# Side-chain swaps in a minibinder against Tribolium odorant binding protein C01

The target was odorant binding protein C01 (minus-C subfamily) from Tribolium castaneum: MKTIICFVFVLAGAWALTKEQIDKLEPISKECRELNGISEDTILKVRRGEAVNEPKLKNHVLCVSKKTGLASETGETNVEVLRTKLRKVSENDDEVNSIIQKCVVKKSTPEETAFEIFVCLRKVKPNFSPAN

The starting design was a 92-residue minibinder: MAEILRRIGRREDLSDEEAQRALEELRQQAAGMSAEEALRRFLADFDEAQRTDPNFLSRLRNYAEAMQIVQERLKGNPKLLHEFHYNTGPTQ

Predicted starting complex, target first:
């Protein structure tokens, strides 16, 4: 019973999986918001798709990327971690590779790099979570 | 739909039975309209919750079951599902 229930929840994309994503991400996001002086209002604007002109937002995104393993401690993108997380929400490896090729970029700073990758991922794979 | 989401957002104020009744009401309302209308109404009411609840981020997990109900109603509609995820994703 327990094994079958757990397997069904994972395979069916049950509500517990979505709640698990939120529960994994919230403490990381809160810590990063506090470290970088980011208000909840700023995050809510980003969630609504509103333009945000706040330089500290890029620091927040990098902070979350580091704490979830998407970026190294020196700010380099960990493509294989991203691939593993994308596989959890993608139909096949061709889709995963296409998203990586489109969205993994390198900009002049780690903060800008993390931000541009995040913006692209939100646009092309909006069910992705960095805490996947 | 707005009243249901307001109750669900305050999940800590509901018994398990009350929460299940509210979720079943949501399921019935979504089933009684087109997939597109269900999406439109949900997103409007979810955006209202985001705008009016100062503790929305800490309460985001309370909406998980409601989001799953709407996602199921949109099954088979890839453009609607894309829009749903864009506006409801766990981004924080």
């Amino acid at each position: 019973m327990k094994t079958i229930i757990c397997f069904v929840f994972v395979l069916a994309g049950a509500w517990a999986l979505t709640k698990e994503q939120i529960d994994k991400l919230e403490p990381i996001s809160k810590e990063c918001r506090e470290l970088n002086g980011i208000s909840e209002d700023t995050i809510l604007k980003v969630r609504r798709g509103e333009a945000v002109n706040e330089p500290k937002l890029k620091n927040h995104v990098l902070c979350v990327s580091k704490k979830t393993g998407l970026a190294s401690e020196t700010g380099e993108t960990n493509v294989e971690v991203l691939r593993t997380k994308l596989r959890k929400v993608s139909e096949n490896d061709d889709e995963v590779n296409s998203i990586i090729q489109k969205c993994v970029v390198k900009k002049s700073t780690p903060e800008e790099t993390a931000f541009e990758i995040f913006v692209c991922l939100r646009k092309v794979k909006p069910n992705f979570s960095p805490a996947n | 739909m707005a009243e249901i989401l307001r109750r669900i957002g305050r999940r800590e104020d509901l018994s398990d039975e009350e929460a299940q009744r509210a979720l079943e009401e949501l399921r019935q309302q979504a089933a009684g309209m087109s997939a597109e209308e269900a999406l439109r109404r949900f997103l409007a009411d979810f955006d209202e919750a985001q705008r009016t609840d100062p503790n929305f981020l800490s309460r985001l997990r309370n909406y998980a079951e409601a989001m799953q109900i709407v996602q199921e109603r949109l099954k088979g509609n890839p453009k609607l599902l894309h829009e749903f995820h864009y506006n409801t994703g766990p981004t924080q």

In the starting model, binder helix 3 and the beginning of helix 4 lay against the target helix spanning E40 to R48. Helix 4 continued along the target stretch from W15 to D23, and helix 5 met the target segment from R122 to N127.

All structures and all changes in binding described here were computed, and none was checked by experiment. Each variant was compared with the template, meaning the best design up to that point, and replaced it only by scoring above it. Swaps always refer to binder residues.

## Contacts along helices 4 and 5

F56->D came out far behind the template in the prediction. In helix 4, F56 had rested against target L44, whereas the aspartate variant could not be placed reliably on the target. The swap traded an aromatic ring for a short, charged group that is costly to remove from water, probably a poor partner for a leucine.

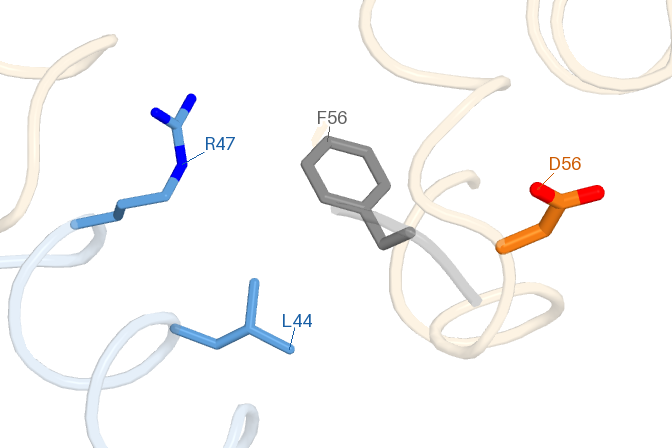
F56->D is shown near target L44 and R47, with the variant laid onto the template's pose, the old side chain gray, the new one orange and target residues blue. The close-ups each come from a single predicted structure, whose polar contacts are dashed; the description keeps to bonds found in a majority of the models.

H85->M, in helix 5, scored far below the template. The histidine had packed against P126 and N127 in a target loop, and with methionine the predicted arrangement became uncertain. A flat, partly polar ring may suit a proline and an asparagine better than a flexible nonpolar chain does.

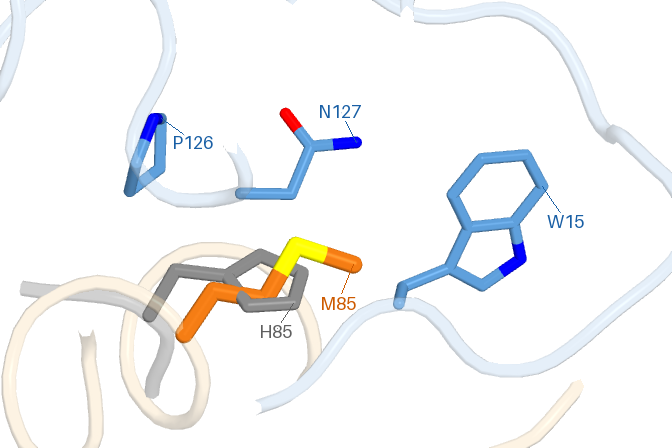
The H85->M swap is shown with target W15, P126 and N127.

With E65->V, the design fell well behind in the prediction. This helix 4 glutamate had lain against target W15, and no dependable binding geometry emerged for valine. Although valine is more hydrophobic, it is shorter, uncharged and less suited to a helix, and any of these differences might have mattered.

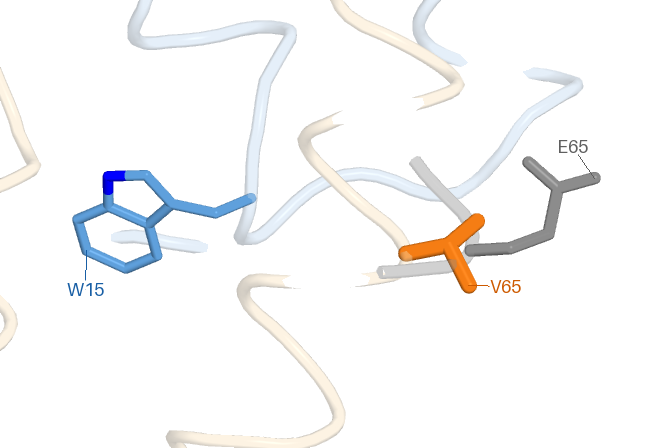
Position 65 is shown for E65->V, together with target W15.

The pair L60->Y and Y86->L scored below the template by a wide margin. L60 in helix 4 had contacted target I22 and R47. Y86 in helix 5 had packed against target R122 and P126, with a hydrogen bond from its backbone to R122. The variant's placement was uncertain, and either crowding at position 60 or loss of the ring at 86 could have been responsible.

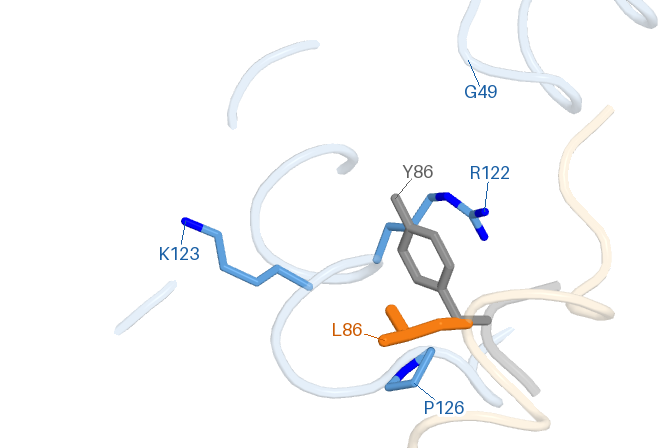
The Y86->L swap is shown with target G49, R122, K123 and P126.

## Position 57 and the target's E40 to L44 patch

L57->Y came out a long way behind in the prediction. The helix 4 leucine had fitted against target E40, I43 and L44, a largely nonpolar patch with an acidic edge. Tyrosine yielded no trustworthy model of the complex, perhaps because its long, rigid ring could not follow the same surface.

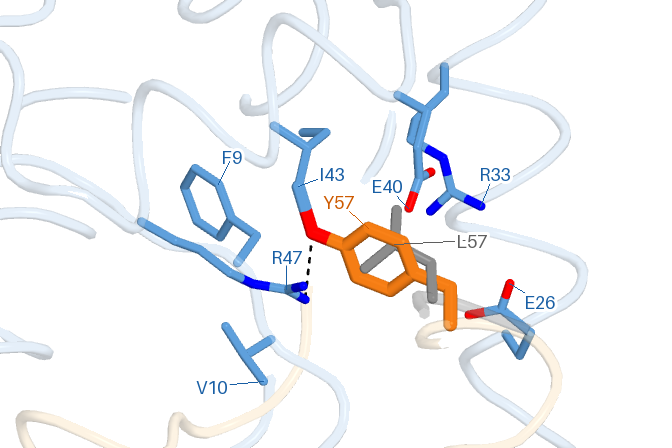
L57->Y is shown among target residues including E26, R33, E40, I43 and R47.

L57->A also scored far below the template. Alanine removed most of the side chain that had reached target I43 and L44, and the binder's position was again unresolved. Since a larger and a smaller residue both fared poorly, the patch appeared to need a close match in size.

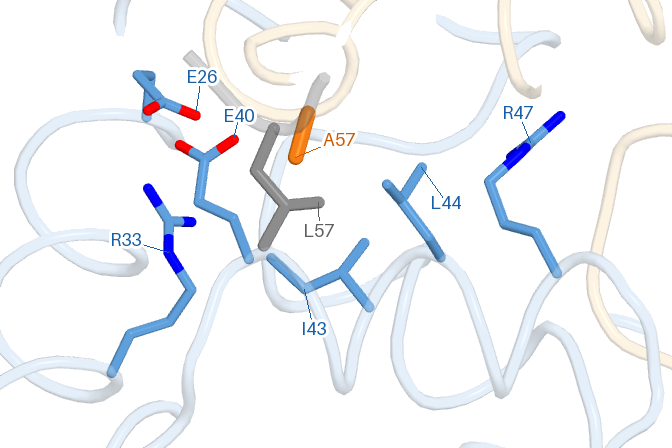
L57->A is shown with target residues including E40, I43, L44 and R47.

## Helix 4 and its neighbours

Together, M67->F and Y86->F put the design far behind in the prediction. M67 in helix 4 had only grazed target T18 and I22, while Y86 had lain on target R122 and P126. No reliable complex was obtained. Phenylalanine kept the ring at 86 and lacked only the hydroxyl, but the added rigid bulk at 67 meant that the result could not be assigned to that hydroxyl.

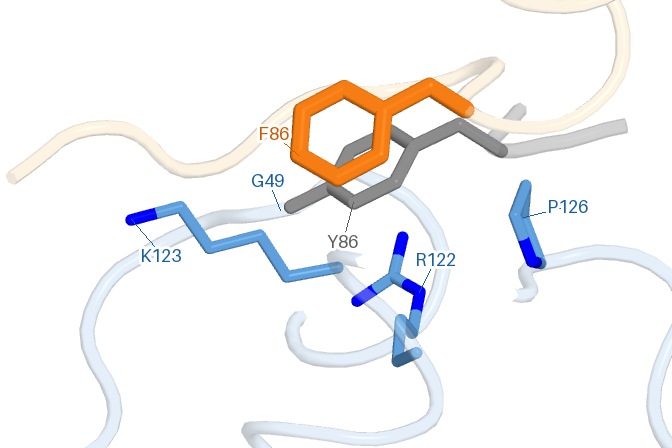
Y86->F is shown beside target G49, R122, K123 and P126, with the variant superimposed on the template's pose.

The variant combining E65->I and Q68->M scored much below the template. Both original helix 4 residues had touched target W15, and their replacements left the binding mode uncertain. Two more hydrophobic side chains might seem to suit a tryptophan, but the result suggested that polar groups were useful here. The share of each swap was unknown.

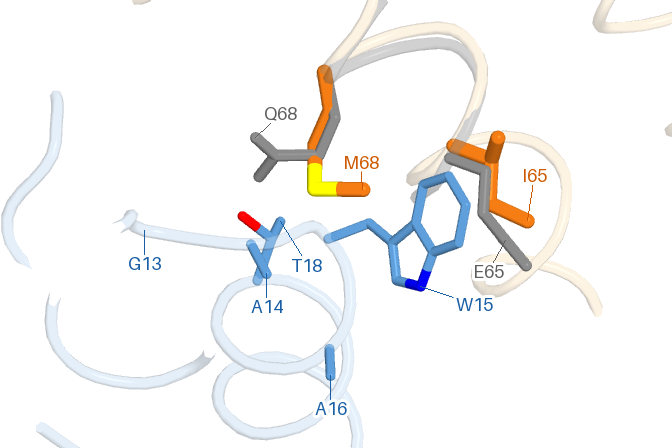
Q68->M and E65->I are shown with target G13, A14, W15, A16 and T18, with the variant laid onto the template's pose.

R61->Q left the design well behind in the prediction. From helix 4, the arginine had formed a salt bridge with target D23, and without it the complex was not modelled with confidence. Glutamine can make hydrogen bonds but is shorter and neutral, so the lost charge pair was the likely cause.

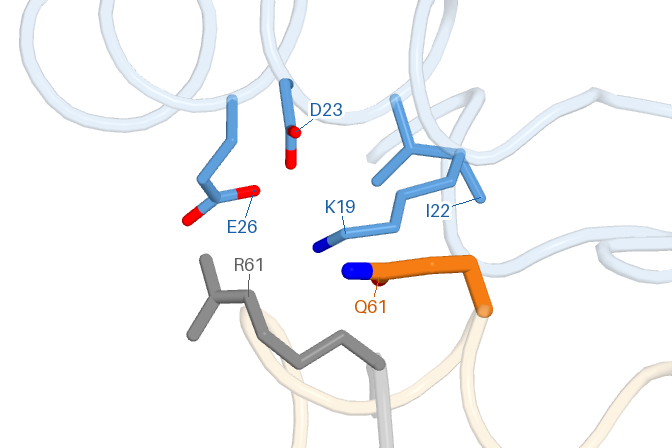
The R61->Q swap is shown with target K19, I22, D23 and E26.

R51->M with Y86->M scored far below the template. R51 in helix 3 had packed alongside target R48, and Y86 had covered target R122 and P126. The two methionines gave no convincing placement. All three replacements of Y86 had now accompanied large predicted losses, which was consistent with a preference for tyrosine, although each had come with a second swap.

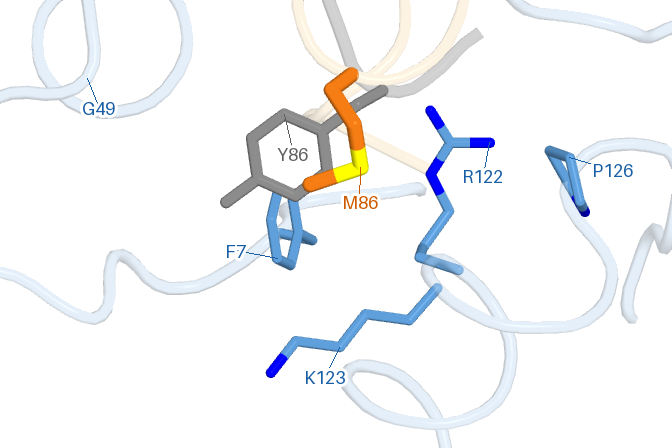
Y86->M is shown with target residues including R122, K123 and P126.

E65->Q came out far behind in the prediction. Glutamine has nearly the shape of the glutamate that had touched target W15, yet the binder's position became uncertain. Packing alone did not explain this. The negative charge, also absent from valine and isoleucine, may have mattered because target K19 lay nearby.

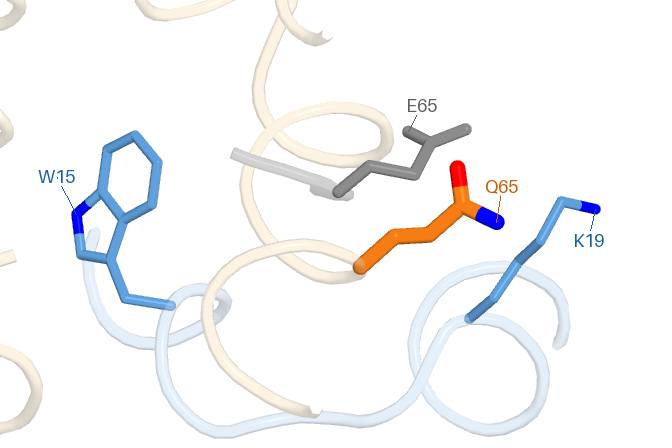
E65->Q is shown with target W15 and K19.

Making F56->L and E65->D together gave a design that scored well below the template. The original residues had contacted target L44 and W15, respectively, and the variant had no dependable docked arrangement. Leucine kept nonpolar character with less surface, while aspartate kept the charge with less reach. Position 65 may therefore need both length and charge, though the swap at 56 could also have caused the loss.

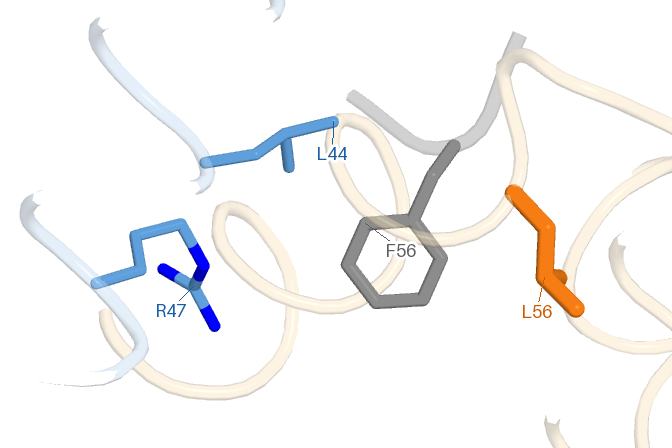
F56->L is shown near target L44 and R47, with the variant overlaid on the template's pose.

L57->V fell far behind the template in the prediction. Leucine's packing against target E40, I43 and L44 gave way to an uncertain placement, although valine is also aliphatic. Set beside the tyrosine and alanine results, this suggested that the patch required leucine's particular length and shape as well as its hydrophobicity.

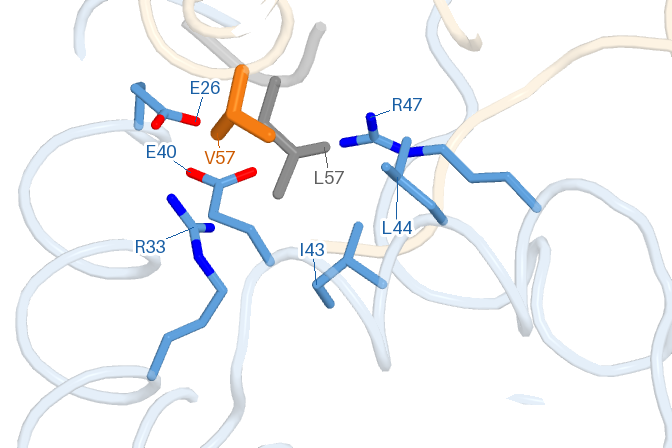
L57->V is shown with target residues including E40, I43, L44 and R47.

## The end of helix 5 and the C-terminal tail

T88->Q scored below the template by a large margin. In helix 5, T88 had made only marginal contact with target R47, yet the glutamine variant could not be positioned reliably. So light a contact did not account for the size of the change. The starting design remained the template.

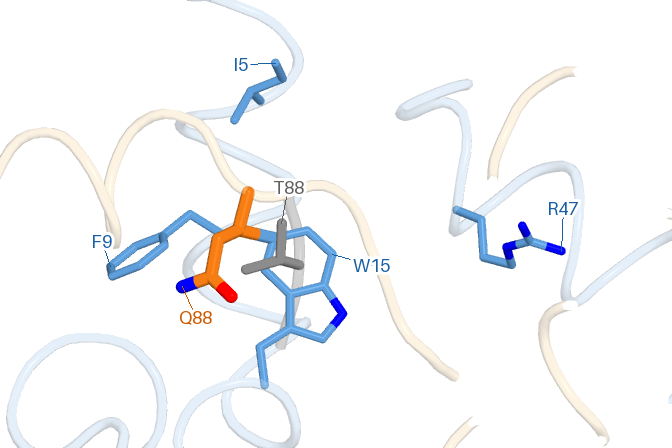
T88->Q is shown with target I5, F9, W15 and R47.

N87->H came out ahead in the prediction and became the new template. At this helix 5 position, asparagine and histidine alike only brushed target R47. The new contacts arose in the binder's tail, where T91 packed against target F118 and the backbone of Q92 formed a hydrogen bond with target R33. The histidine may thus have acted indirectly, by changing how the tail left the helix.

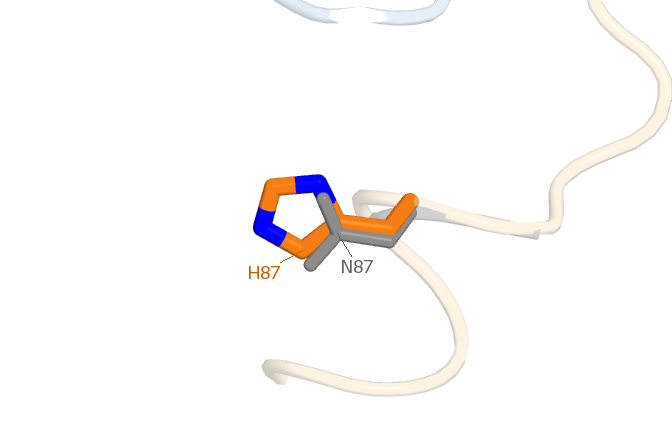
The N87->H swap is shown with no target residue close enough to be drawn.

Q50->M and Q92->V, added to the H87 template, scored above it, and both were carried forward. In helix 3, Q50 had made a hydrogen bond to target R47. Methionine instead packed against target L44, R47 and R48, probably taking advantage of the nonpolar stems of the two arginines.

At the C-terminus, Q92 had lain against target L25 and E26, with backbone hydrogen bonds to target S29, R33 and H60. Valine kept the bonds to S29 and H60 and packed against target H60, V64 and F118, a more hydrophobic setting suited to a compact aliphatic group. A backbone hydrogen bond to target R47 was also lost at T91 and gained at T88. Both swaps replaced a polar amide with nonpolar packing, but neither could be credited alone.

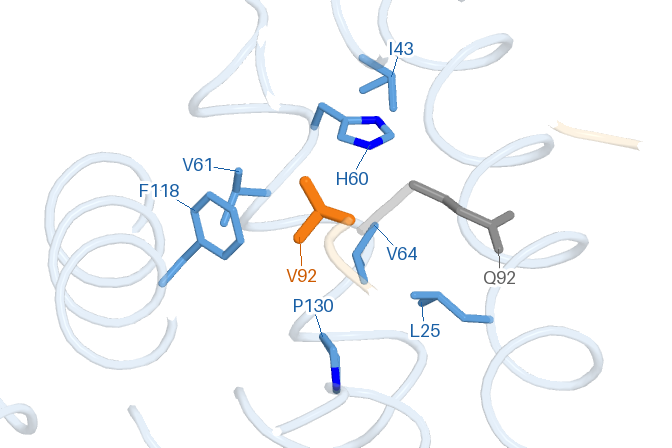
Q92->V is shown among target residues including L25, H60, V61, V64 and F118.

## Helix 3 beside target R48

D47->E came out behind the template in the prediction and was not kept. The binder's aspartate had scarcely reached target R48. The longer glutamate packed against that arginine but also brought its negative charge close to target E50, and repulsion between the two acids may have outweighed the added contact.

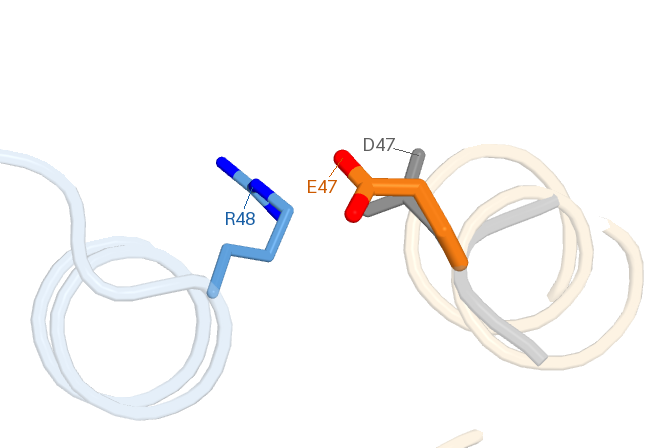
The D47->E swap is shown with target R48.

## The assembled interface

The best design carried N87->H, Q50->M and Q92->V, and it scored far above the starting design, with a confidently predicted interface: MAEILRRIGRREDLSDEEAQRALEELRQQAAGMSAEEALRRFLADFDEAMRTDPNFLSRLRNYAEAMQIVQERLKGNPKLLHEFHYHTGPTV

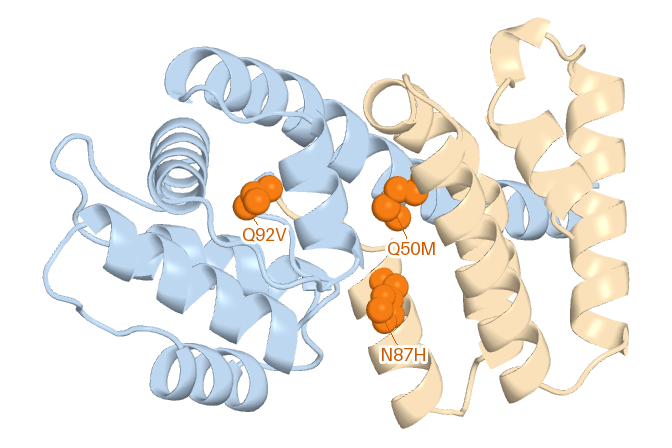
The whole final complex is shown with the target pale blue, the binder pale orange and the side chains that differ from the start as orange spheres.

Along helix 4, the predictions favored leucine at 57 against target E40, I43 and L44, and arginine at 61 opposite target D23. They also favored glutamate at 65, which in the final model lay against target W15 and formed a salt bridge with target K19, in keeping with the apparent need for length and charge. Binder Q68 added hydrogen bonds to target T18 and the backbone of A14, while L60 and A64 packed against target I22 and K19, respectively.

In helix 5, the modelled interface relied on the rings of H82, H85 and Y86 around target P126, although only H85 was tested alone. Histidine was favored at 87 and threonine at 88. The backbone of T88 and G89 engaged target R47, and the tail continued with P90 against target Q21 and S129 and T91 against target F118. As a pair, the predictions preferred methionine at 50, over target L44, R47 and R48, and valine at 92, against target H60, V64 and F118.

The predictions argued against resizing L57, neutralizing R61 or E65, placing aspartate at 56, and extending an acidic side chain toward target E50. Added hydrophobicity was not favored everywhere: it accompanied a predicted gain at 50 and 92, but large predicted losses at 65 and 85, where polar side chains appeared to suit the target better.